Interviewer: How does an antibody grip a patch of leucines and aromatic rings while also satisfying the acidic side chains and backbone groups around it? That is the problem at this site on an AbrB family transcriptional regulator from Burkholderiales.

The target: MNSALKLEHRHAGRRIVIPPGGVQGLRPGDLGVCAIGGGAEGWAVVHVGPRGDVADLGGDLYFGTHEEALSFAKELIDLWQAQQPGPSPE

The starting antibody Fv: VH: QVQLVQSGAEVKKPGASVKVSCKASGYSFNPLDMNWVRQAPRQGLEWMGMILPSFNITRYAQKFKDRVTMTRDTSTSTVYMELSSLRSEDTAVYYCARDELVDLIVIPGAYWGQGTLVTVSS VL: DIVMTQTPLSLSVTPGQPASISCRSSESAVDRYGINQLYWYLHKPGQPPQLLIYLASNRASGVPDRFSGSGSGTDFTLKISRVEAEDVGVYYCMQVRETPFTFGGGTKVEIK

Backbone model:
């Protein structure tokens, strides 16, 4: 177990996972921060749809660090939630 | 609703540079890619590059790599495309095009600016 | 670079008749996750381009159901079941599997 790398994060009720085995460790609804070339070639941000289909959210852009990719994933969740036509808590 | 407003038409001489702005309005700042696409007279659409504004990450088509610079000003929700060493073949309408997020699917080029005509003539 | 080849270069269509536009890529448009990264845009005279179809087969918001996209891998088709006057313009496919993103050469659709 690597205590220096947190593999699961939650943001606004959504799970963001850094899966050691790539997309295989992701579940429907997850955002994934996935290493490319073991991380040497960067990090991708993906989303797993309700049917298990995986979408790359970075548009063929790879982040230099997993922290940058994680930050992007959180920004996407925030953008998505701001677009939702939802009632306020009251 | 998202609206992209570009700077006005420009006339340039060969060898000069042009800087086109694209200002986004609507809901908050958008972390998604802003693309730049051009269309020369009687030609098709040509992707030039993109910028991810929140991280200042850019990717340029190899054709433009040494002449294009894309930047942003997050305080004004504006991105810029600067093309240097202009040639007559750079005469074109330049568009900014922003991606959209729908159900956590990123859709490229969902919204387009009105276009900016850049004319390069001696 | 992935080359996108559209056929035909132009179509002249009687209103109410169908139209079909082919887009072929020099390499698979399927990304590493199995998703067809293929998009269709319409560039009407005097307007900026507008998105019609995303991920090969999904209609963008507000796009009439007479437009449909199909295909996978290297071979994609946009169909208009009944062409209307408002459909005049140049149609482009675009791949977003890898940078540089590339457009097809365009297909001009006109009314006879």

Designer: Every structure and effect on binding discussed here is computed rather than measured. H: and L: mark the antibody's heavy and light chains, target residues have no prefix, and numbering is sequential along each chain. Each variant is compared with the parent sequence, the best design so far.

Interviewer: L:Arg32 grazes Ile36 and Tyr62. Does binding go down after changing L:Arg32 to Ser?

Designer: Yes, predicted binding goes down. No reliable pose emerges, and such faint original contacts do little to explain the loss.

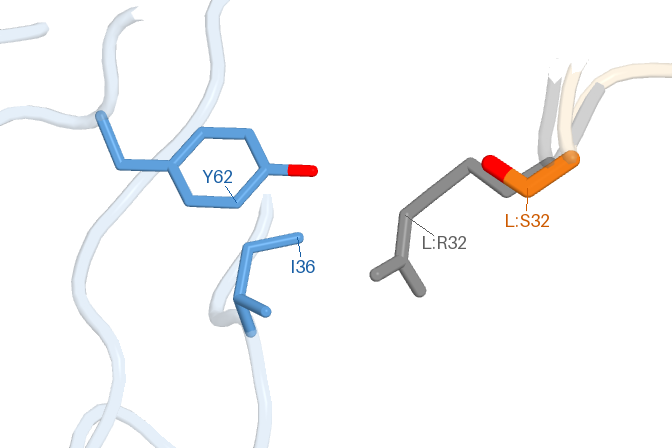
L:Arg32 to Ser near Ile36 and Tyr62, with the old side chain gray, the new one orange and target residues blue. Each close-up shows one of several predicted models, with close polar atoms joined by dashes; the discussion ignores those that don't recur across predictions.

Interviewer: H:Tyr27 has no lasting target contact, while H:Phe55 rests against Phe63, Glu68, Ser71, Phe72 and Glu75. How would you classify H:Tyr27 to Phe with H:Phe55 to Thr?

Designer: Detrimental to predicted affinity. The pose is uncertain. Threonine may offer too little nonpolar surface, but either change could be responsible.

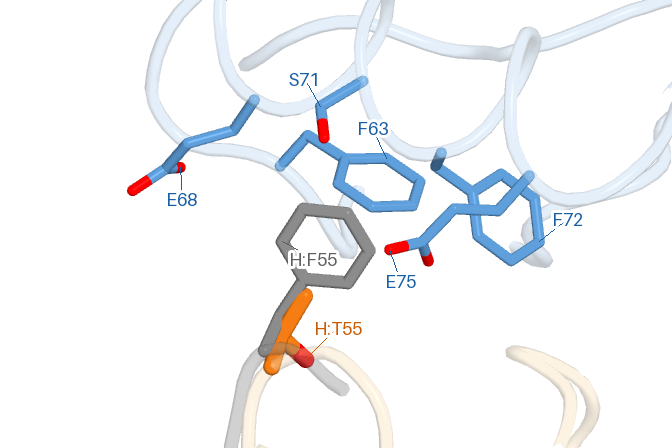
H:Phe55 to Thr, with Phe63, Phe72 and Glu75.

Interviewer: L:Tyr33 touches Val23, Val46, Val54 and Asp56, and the backbone of L:Thr99 hydrogen-bonds to Asp60. Which way, if any, does L:Tyr33 to Val with L:Thr99 to Lys move binding?

Designer: Predicted binding stays roughly put, and the parent sequence stands. Valine touches Val54, Ala55 and Asp56, while lysine keeps the backbone bond and adds a salt bridge to Asp60. H:Met50 and H:Leu52 lose Leu61, so gains and losses may cancel.

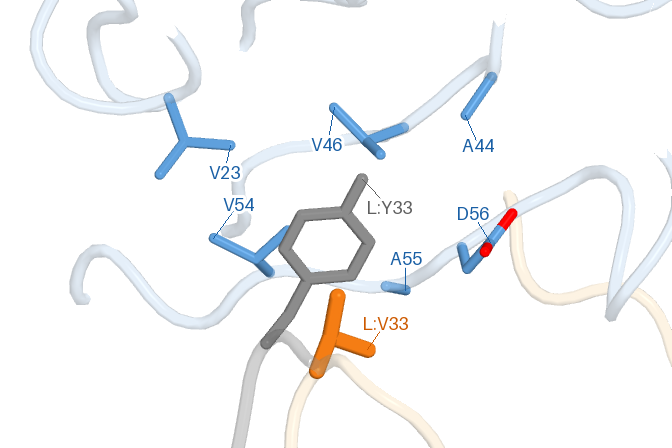
L:Tyr33 to Val, with Val23, Val46, Val54 and Asp56.

Interviewer: H:Leu104 contacts Arg14, His47 and Trp80, with a backbone hydrogen bond to His47, and H:Val106 meets Leu57. Would H:Leu104 to Thr with H:Val106 to Trp loosen the hold?

Designer: Yes, the modelled hold loosens greatly, with no dependable pose. Threonine may underfill a hydrophobic space, tryptophan may crowd its neighbors, or both.

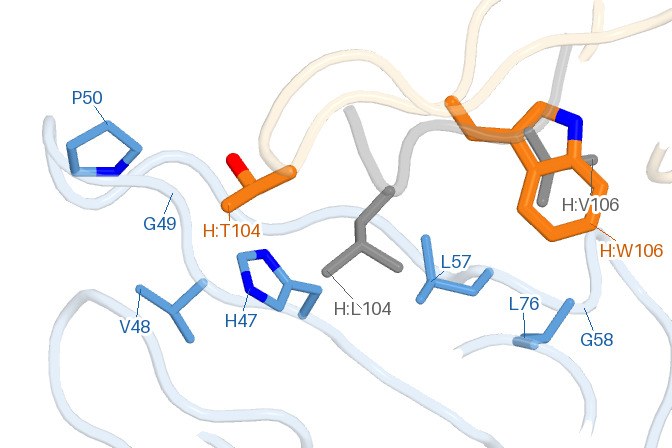
H:Leu104 to Thr and H:Val106 to Trp, with His47, Leu57 and Leu76.

Interviewer: H:Asp103 only brushes His47 and Trp80. Does binding fall with H:Asp103 to Met plus, away from the contacts, H:Tyr27 to Met?

Designer: Yes, it is predicted to fall sharply. The pose is unresolved, and direct contacts do not explain the loss. Either original residue might support a loop's shape.

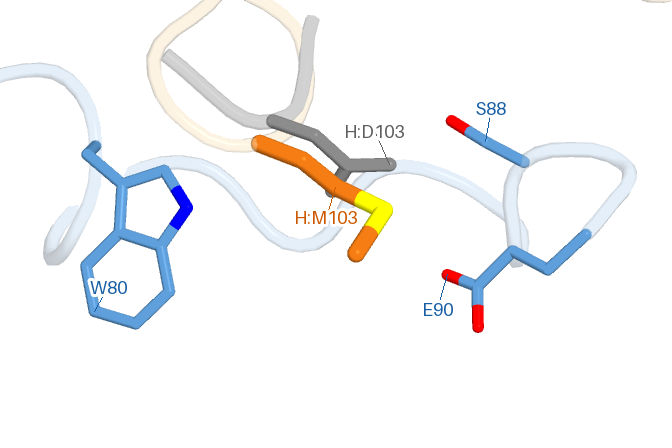
H:Asp103 to Met, with Trp80, Ser88 and Glu90.

Interviewer: Is H:Leu104 to Met, against Arg14, His47 and Trp80, enhancing, neutral or detrimental?

Designer: Enhancing, by prediction, and it enters the parent sequence. Methionine keeps those neighbors and reaches Ile77, although the backbone bond to His47 disappears and H:Met50 loses Leu61. Its longer, flexible side chain probably fills this space better.

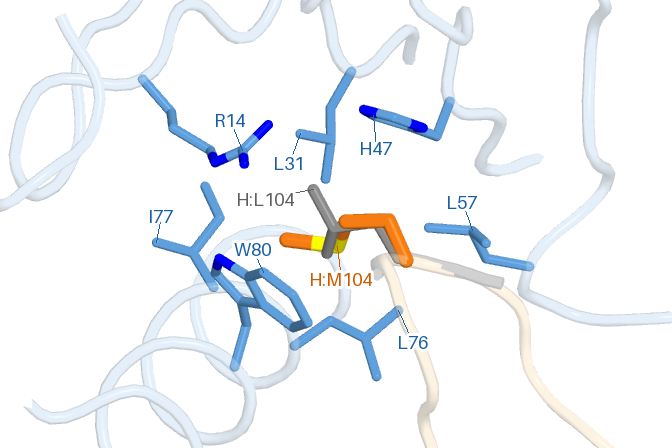
H:Leu104 to Met, with Arg14, His47, Ile77 and Trp80.

Interviewer: H:Asp103 now skims only Trp80, and L:Tyr33 still covers the target's valines and Asp56. Where does H:Asp103 to Leu with L:Tyr33 to Pro take binding?

Designer: Steeply downward in the prediction, without a trustworthy pose. Proline removes the aromatic ring and may distort the loop, but its effect cannot be separated from losing the aspartate.

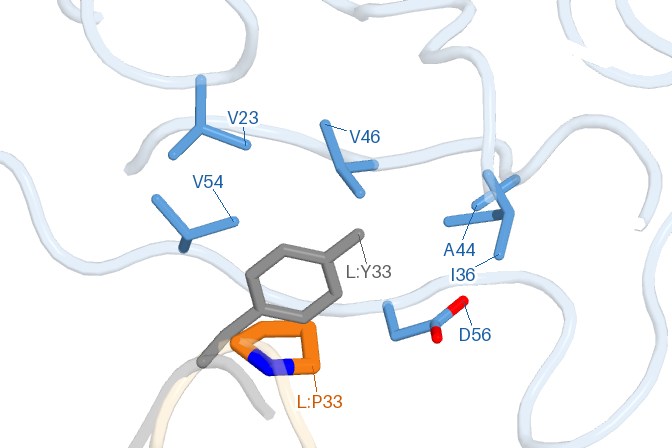
L:Tyr33 to Pro, laid onto the earlier design's pose, with Val23, Val46, Val54 and Asp56.

Interviewer: H:Ile57 lies against Leu61 and Phe63. Would you expect H:Ile57 to Gln to weaken the grip?

Designer: Yes, the expected grip is far weaker. No clear pose emerges, but a polar amide is probably a poor partner for these greasy side chains, which cannot replace its hydrogen bonds to water.

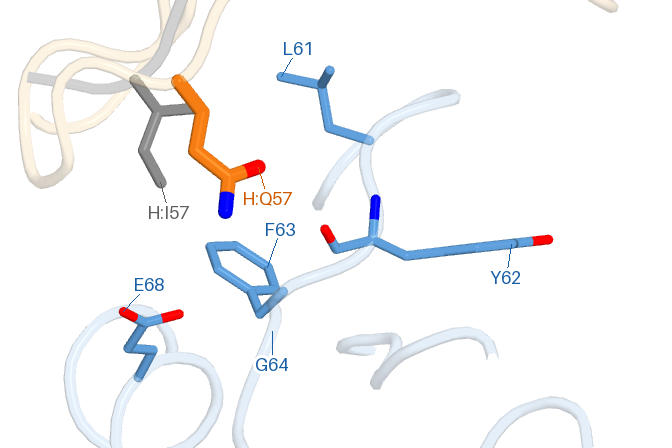
H:Ile57 to Gln, with Leu61, Tyr62 and Phe63.

Interviewer: H:Phe55 currently touches Phe63, Ser71, Phe72 and Glu75. Does binding drop after H:Phe55 to Leu?

Designer: No, predicted binding stays about level, and phenylalanine remains in the parent sequence. Leucine keeps only Phe63, so the contacts alone do not explain the tie. Hydrophobic character may matter more here than the ring.

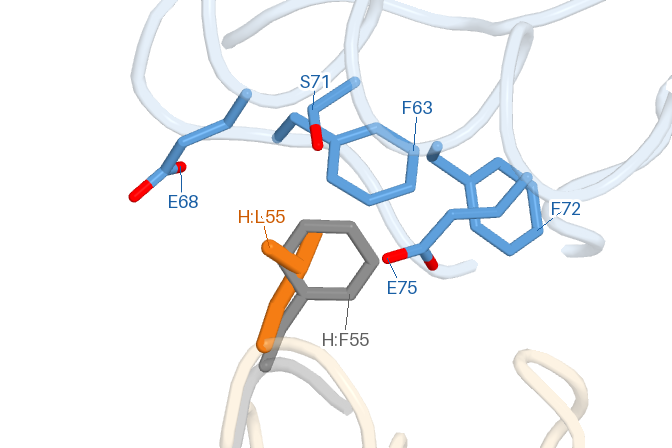
H:Phe55 to Leu, with Phe63, Ser71, Phe72 and Glu75.

Interviewer: H:Leu101 nestles against the helical residues Leu76, Leu79 and Trp80, and its backbone hydrogen-bonds to Gln83. How do you classify H:Leu101 to His?

Designer: Strongly detrimental to computed affinity. The pose is unreliable, but a flat, polar ring plausibly fits this hydrophobic helix face less well than leucine.

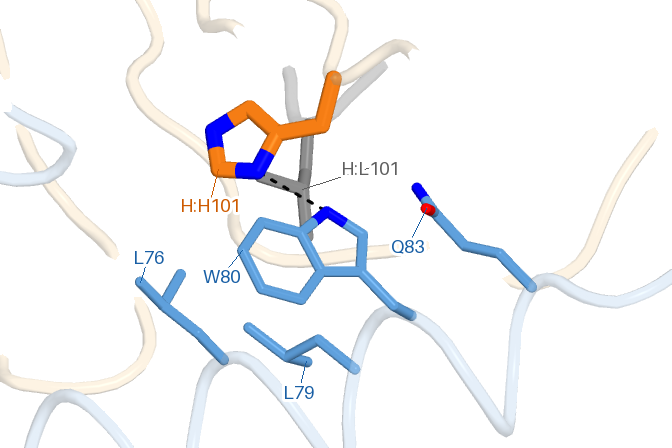
H:Leu101 to His, with Leu76, Leu79, Trp80 and Gln83.

Interviewer: L:Ile35 hardly reaches Val54, on a target strand. In what direction, if any, does L:Ile35 to Asn move binding?

Designer: Far upward in the prediction, so the change is carried forward. Asparagine hydrogen-bonds to the backbone of Val54, and L:Thr99 gains packing against Asp60. The amide likely satisfies a backbone group that isoleucine cannot.

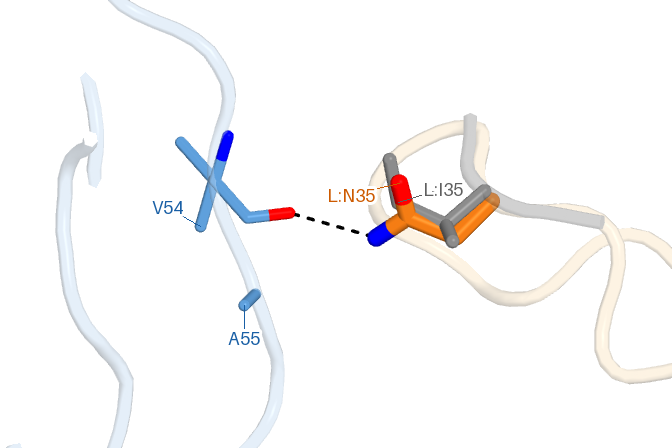
L:Ile35 to Asn, with Val54 and Ala55.

Interviewer: Back at the leucine facing Leu76, Leu79 and Trp80, would H:Leu101 to Trp loosen the hold?

Designer: Yes, the predicted hold loosens severely, with no convincing pose. Tryptophan is largely hydrophobic too, so its bulk or shape is the likelier problem.

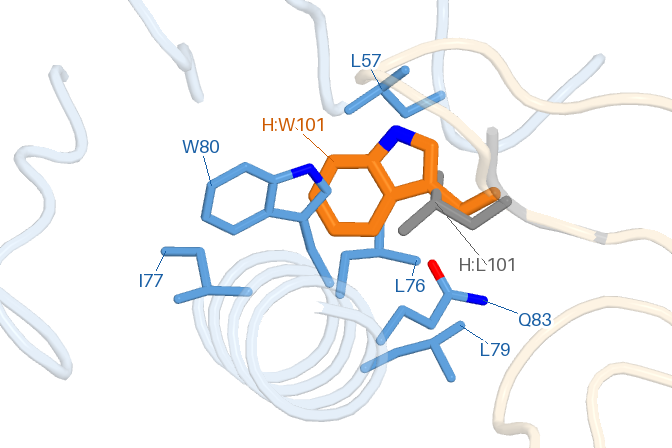
H:Leu101 to Trp, with Leu76, Leu79 and Trp80.

Interviewer: Take that same leucine and the tyrosine over the valine patch. Does binding decline with H:Leu101 to Tyr plus L:Tyr33 to His?

Designer: Yes, computed binding declines a great deal. H:Tyr101 loses Leu76 and the Gln83 bond, H:Met104 loses Arg14 and Ile77, and L:His33 leaves Val23 and Val46. Asp56 gains a hydrogen bond from the histidine and a salt bridge from L:Arg32, apparently too little to repay the lost packing.

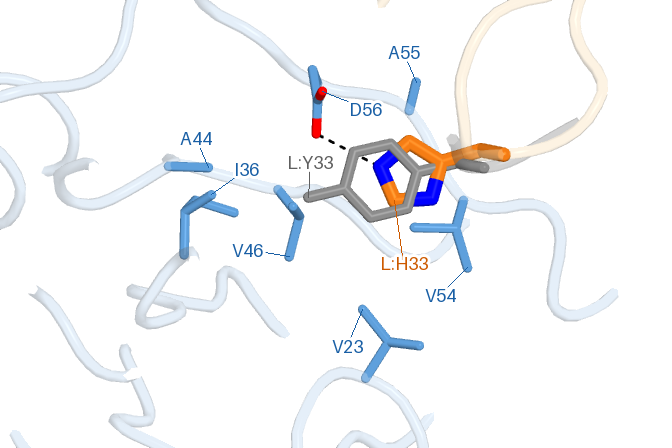
L:Tyr33 to His, with Val23, Val46, Val54 and Asp56.

Interviewer: H:Phe55 now lies along Glu68, Ser71, Phe72 and Glu75. Is H:Phe55 to Tyr enhancing, neutral or detrimental?

Designer: Detrimental, as modelled. Tyrosine adds contact with Phe63 and hydrogen bonds to Ser71, Glu75 and the Phe72 backbone. However, H:Ser54 loses its bond to Glu75, and L:Arg32 loses Ile36. Stripping water from the hydroxyl may cost more than its new bonds return.

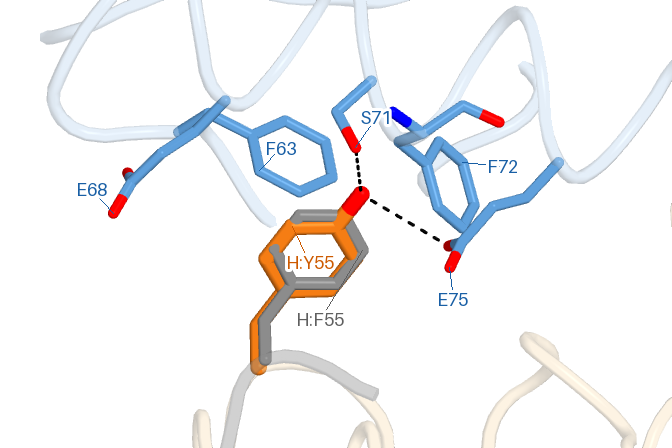
H:Phe55 to Tyr, with Ser71, Phe72 and Glu75.

Interviewer: H:Asn30 touches Leu79, and H:Met104 sits among Arg14, His47, Ile77 and Trp80. Which way does H:Asn30 to Pro with H:Met104 to Phe move binding?

Designer: Upward, by prediction, and both join the parent sequence. Proline keeps Leu79, while phenylalanine keeps methionine's neighbors and adds Leu31. H:Ile57 gains Leu61, though the bond from H:Ser54 to Glu75 is lost. The ring may fill the pocket better and proline may stiffen its loop, but neither can be credited alone.

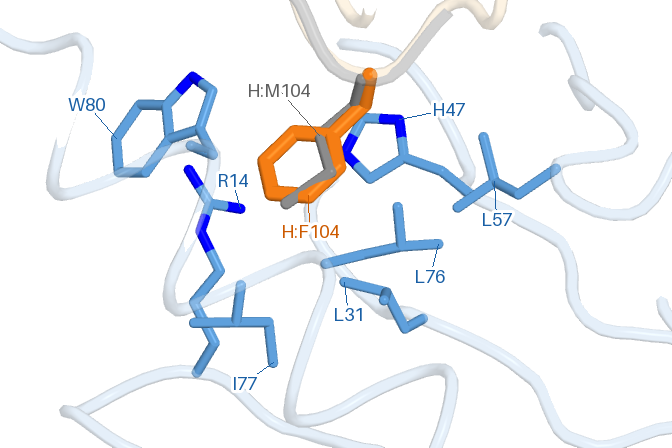
H:Met104 to Phe, with Arg14, Leu31, His47, Ile77 and Trp80.

Interviewer: H:Asp103 lightly touches Trp80, as L:Asp31 does Asp56. Would H:Asp103 to Tyr with L:Asp31 to Ser slacken the grip?

Designer: Yes, the modelled grip slackens. Yet tyrosine settles against Trp80, and L:Ser31, L:Asn35 and L:Gln37 all gain hydrogen bonds to Asp56. H:Ile57 loses Leu61, but the contacts do not readily explain the result.

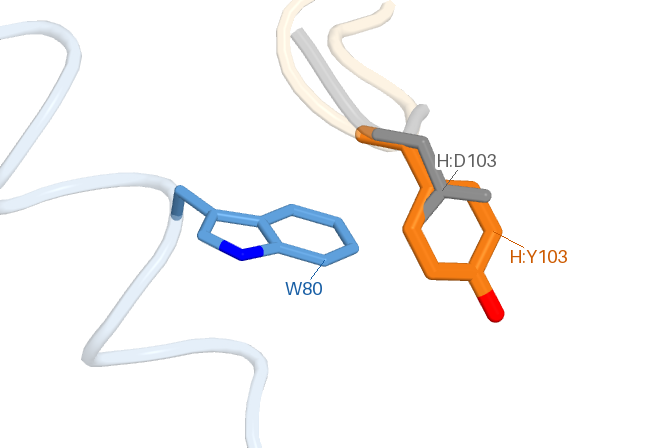
H:Asp103 to Tyr, with Trp80.

Interviewer: With H:Leu101 still on Leu76, Leu79 and Trp80, and L:Asp31 just reaching Asp56, does binding go down after H:Leu101 to Thr plus L:Asp31 to Arg?

Designer: Yes, predicted binding goes far down. Arginine forms salt bridges with Asp56 and Asp60 and a hydrogen bond to Tyr62. Threonine bonds to Gln83 but gives up leucine's packing, and H:Pro31 loses Phe72 and Leu76. The losses along the helix probably outweigh the new charge pairs.

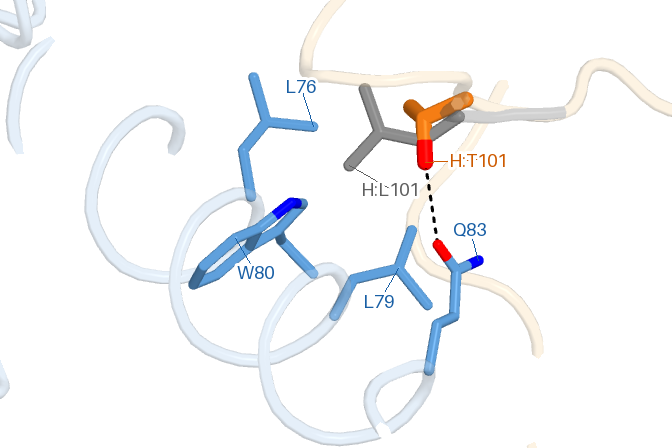
H:Leu101 to Thr, with Leu76, Leu79, Trp80 and Gln83.

Interviewer: Which design comes out best overall?

Designer: The one carrying H:Pro30, H:Phe104 and L:Asn35, which is predicted to bind far better than the start.

Its sequence: VH: QVQLVQSGAEVKKPGASVKVSCKASGYSFPPLDMNWVRQAPRQGLEWMGMILPSFNITRYAQKFKDRVTMTRDTSTSTVYMELSSLRSEDTAVYYCARDELVDFIVIPGAYWGQGTLVTVSS VL: DIVMTQTPLSLSVTPGQPASISCRSSESAVDRYGNNQLYWYLHKPGQPPQLLIYLASNRASGVPDRFSGSGSGTDFTLKISRVEAEDVGVYYCMQVRETPFTFGGGTKVEIK

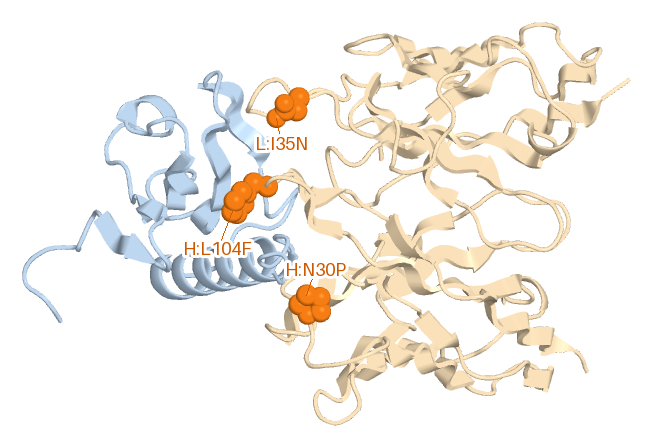
The whole final complex, with the target pale blue, the binder pale orange and side chains that differ from the start as orange spheres.

Interviewer: What does this target want from a binder?

Designer: The predictions favor a hydrophobic center with side chains sized to each spot. That means leucine at H:101 against Leu76, Leu79 and Trp80, and isoleucine at H:57 against Leu61 and Phe63. At H:104, they favor a larger nonpolar residue reaching Ile77, either methionine or, alongside H:Pro30, phenylalanine. H:55 accepts phenylalanine or leucine.

On the light chain, they favor asparagine at L:35 for the Val54 backbone, and arginine over serine at L:32. L:Tyr33 covers the valine patch, though valine is tolerated there together with L:Lys99.

They disfavor polar or bulky replacements at H:101, glutamine at H:57 and an added hydroxyl at H:55. Keeping H:Asp103 looks prudent, although it is only ever changed alongside another residue. Extra hydrogen bonds and salt bridges are not predicted to improve binding in the variants that give up central hydrophobic packing.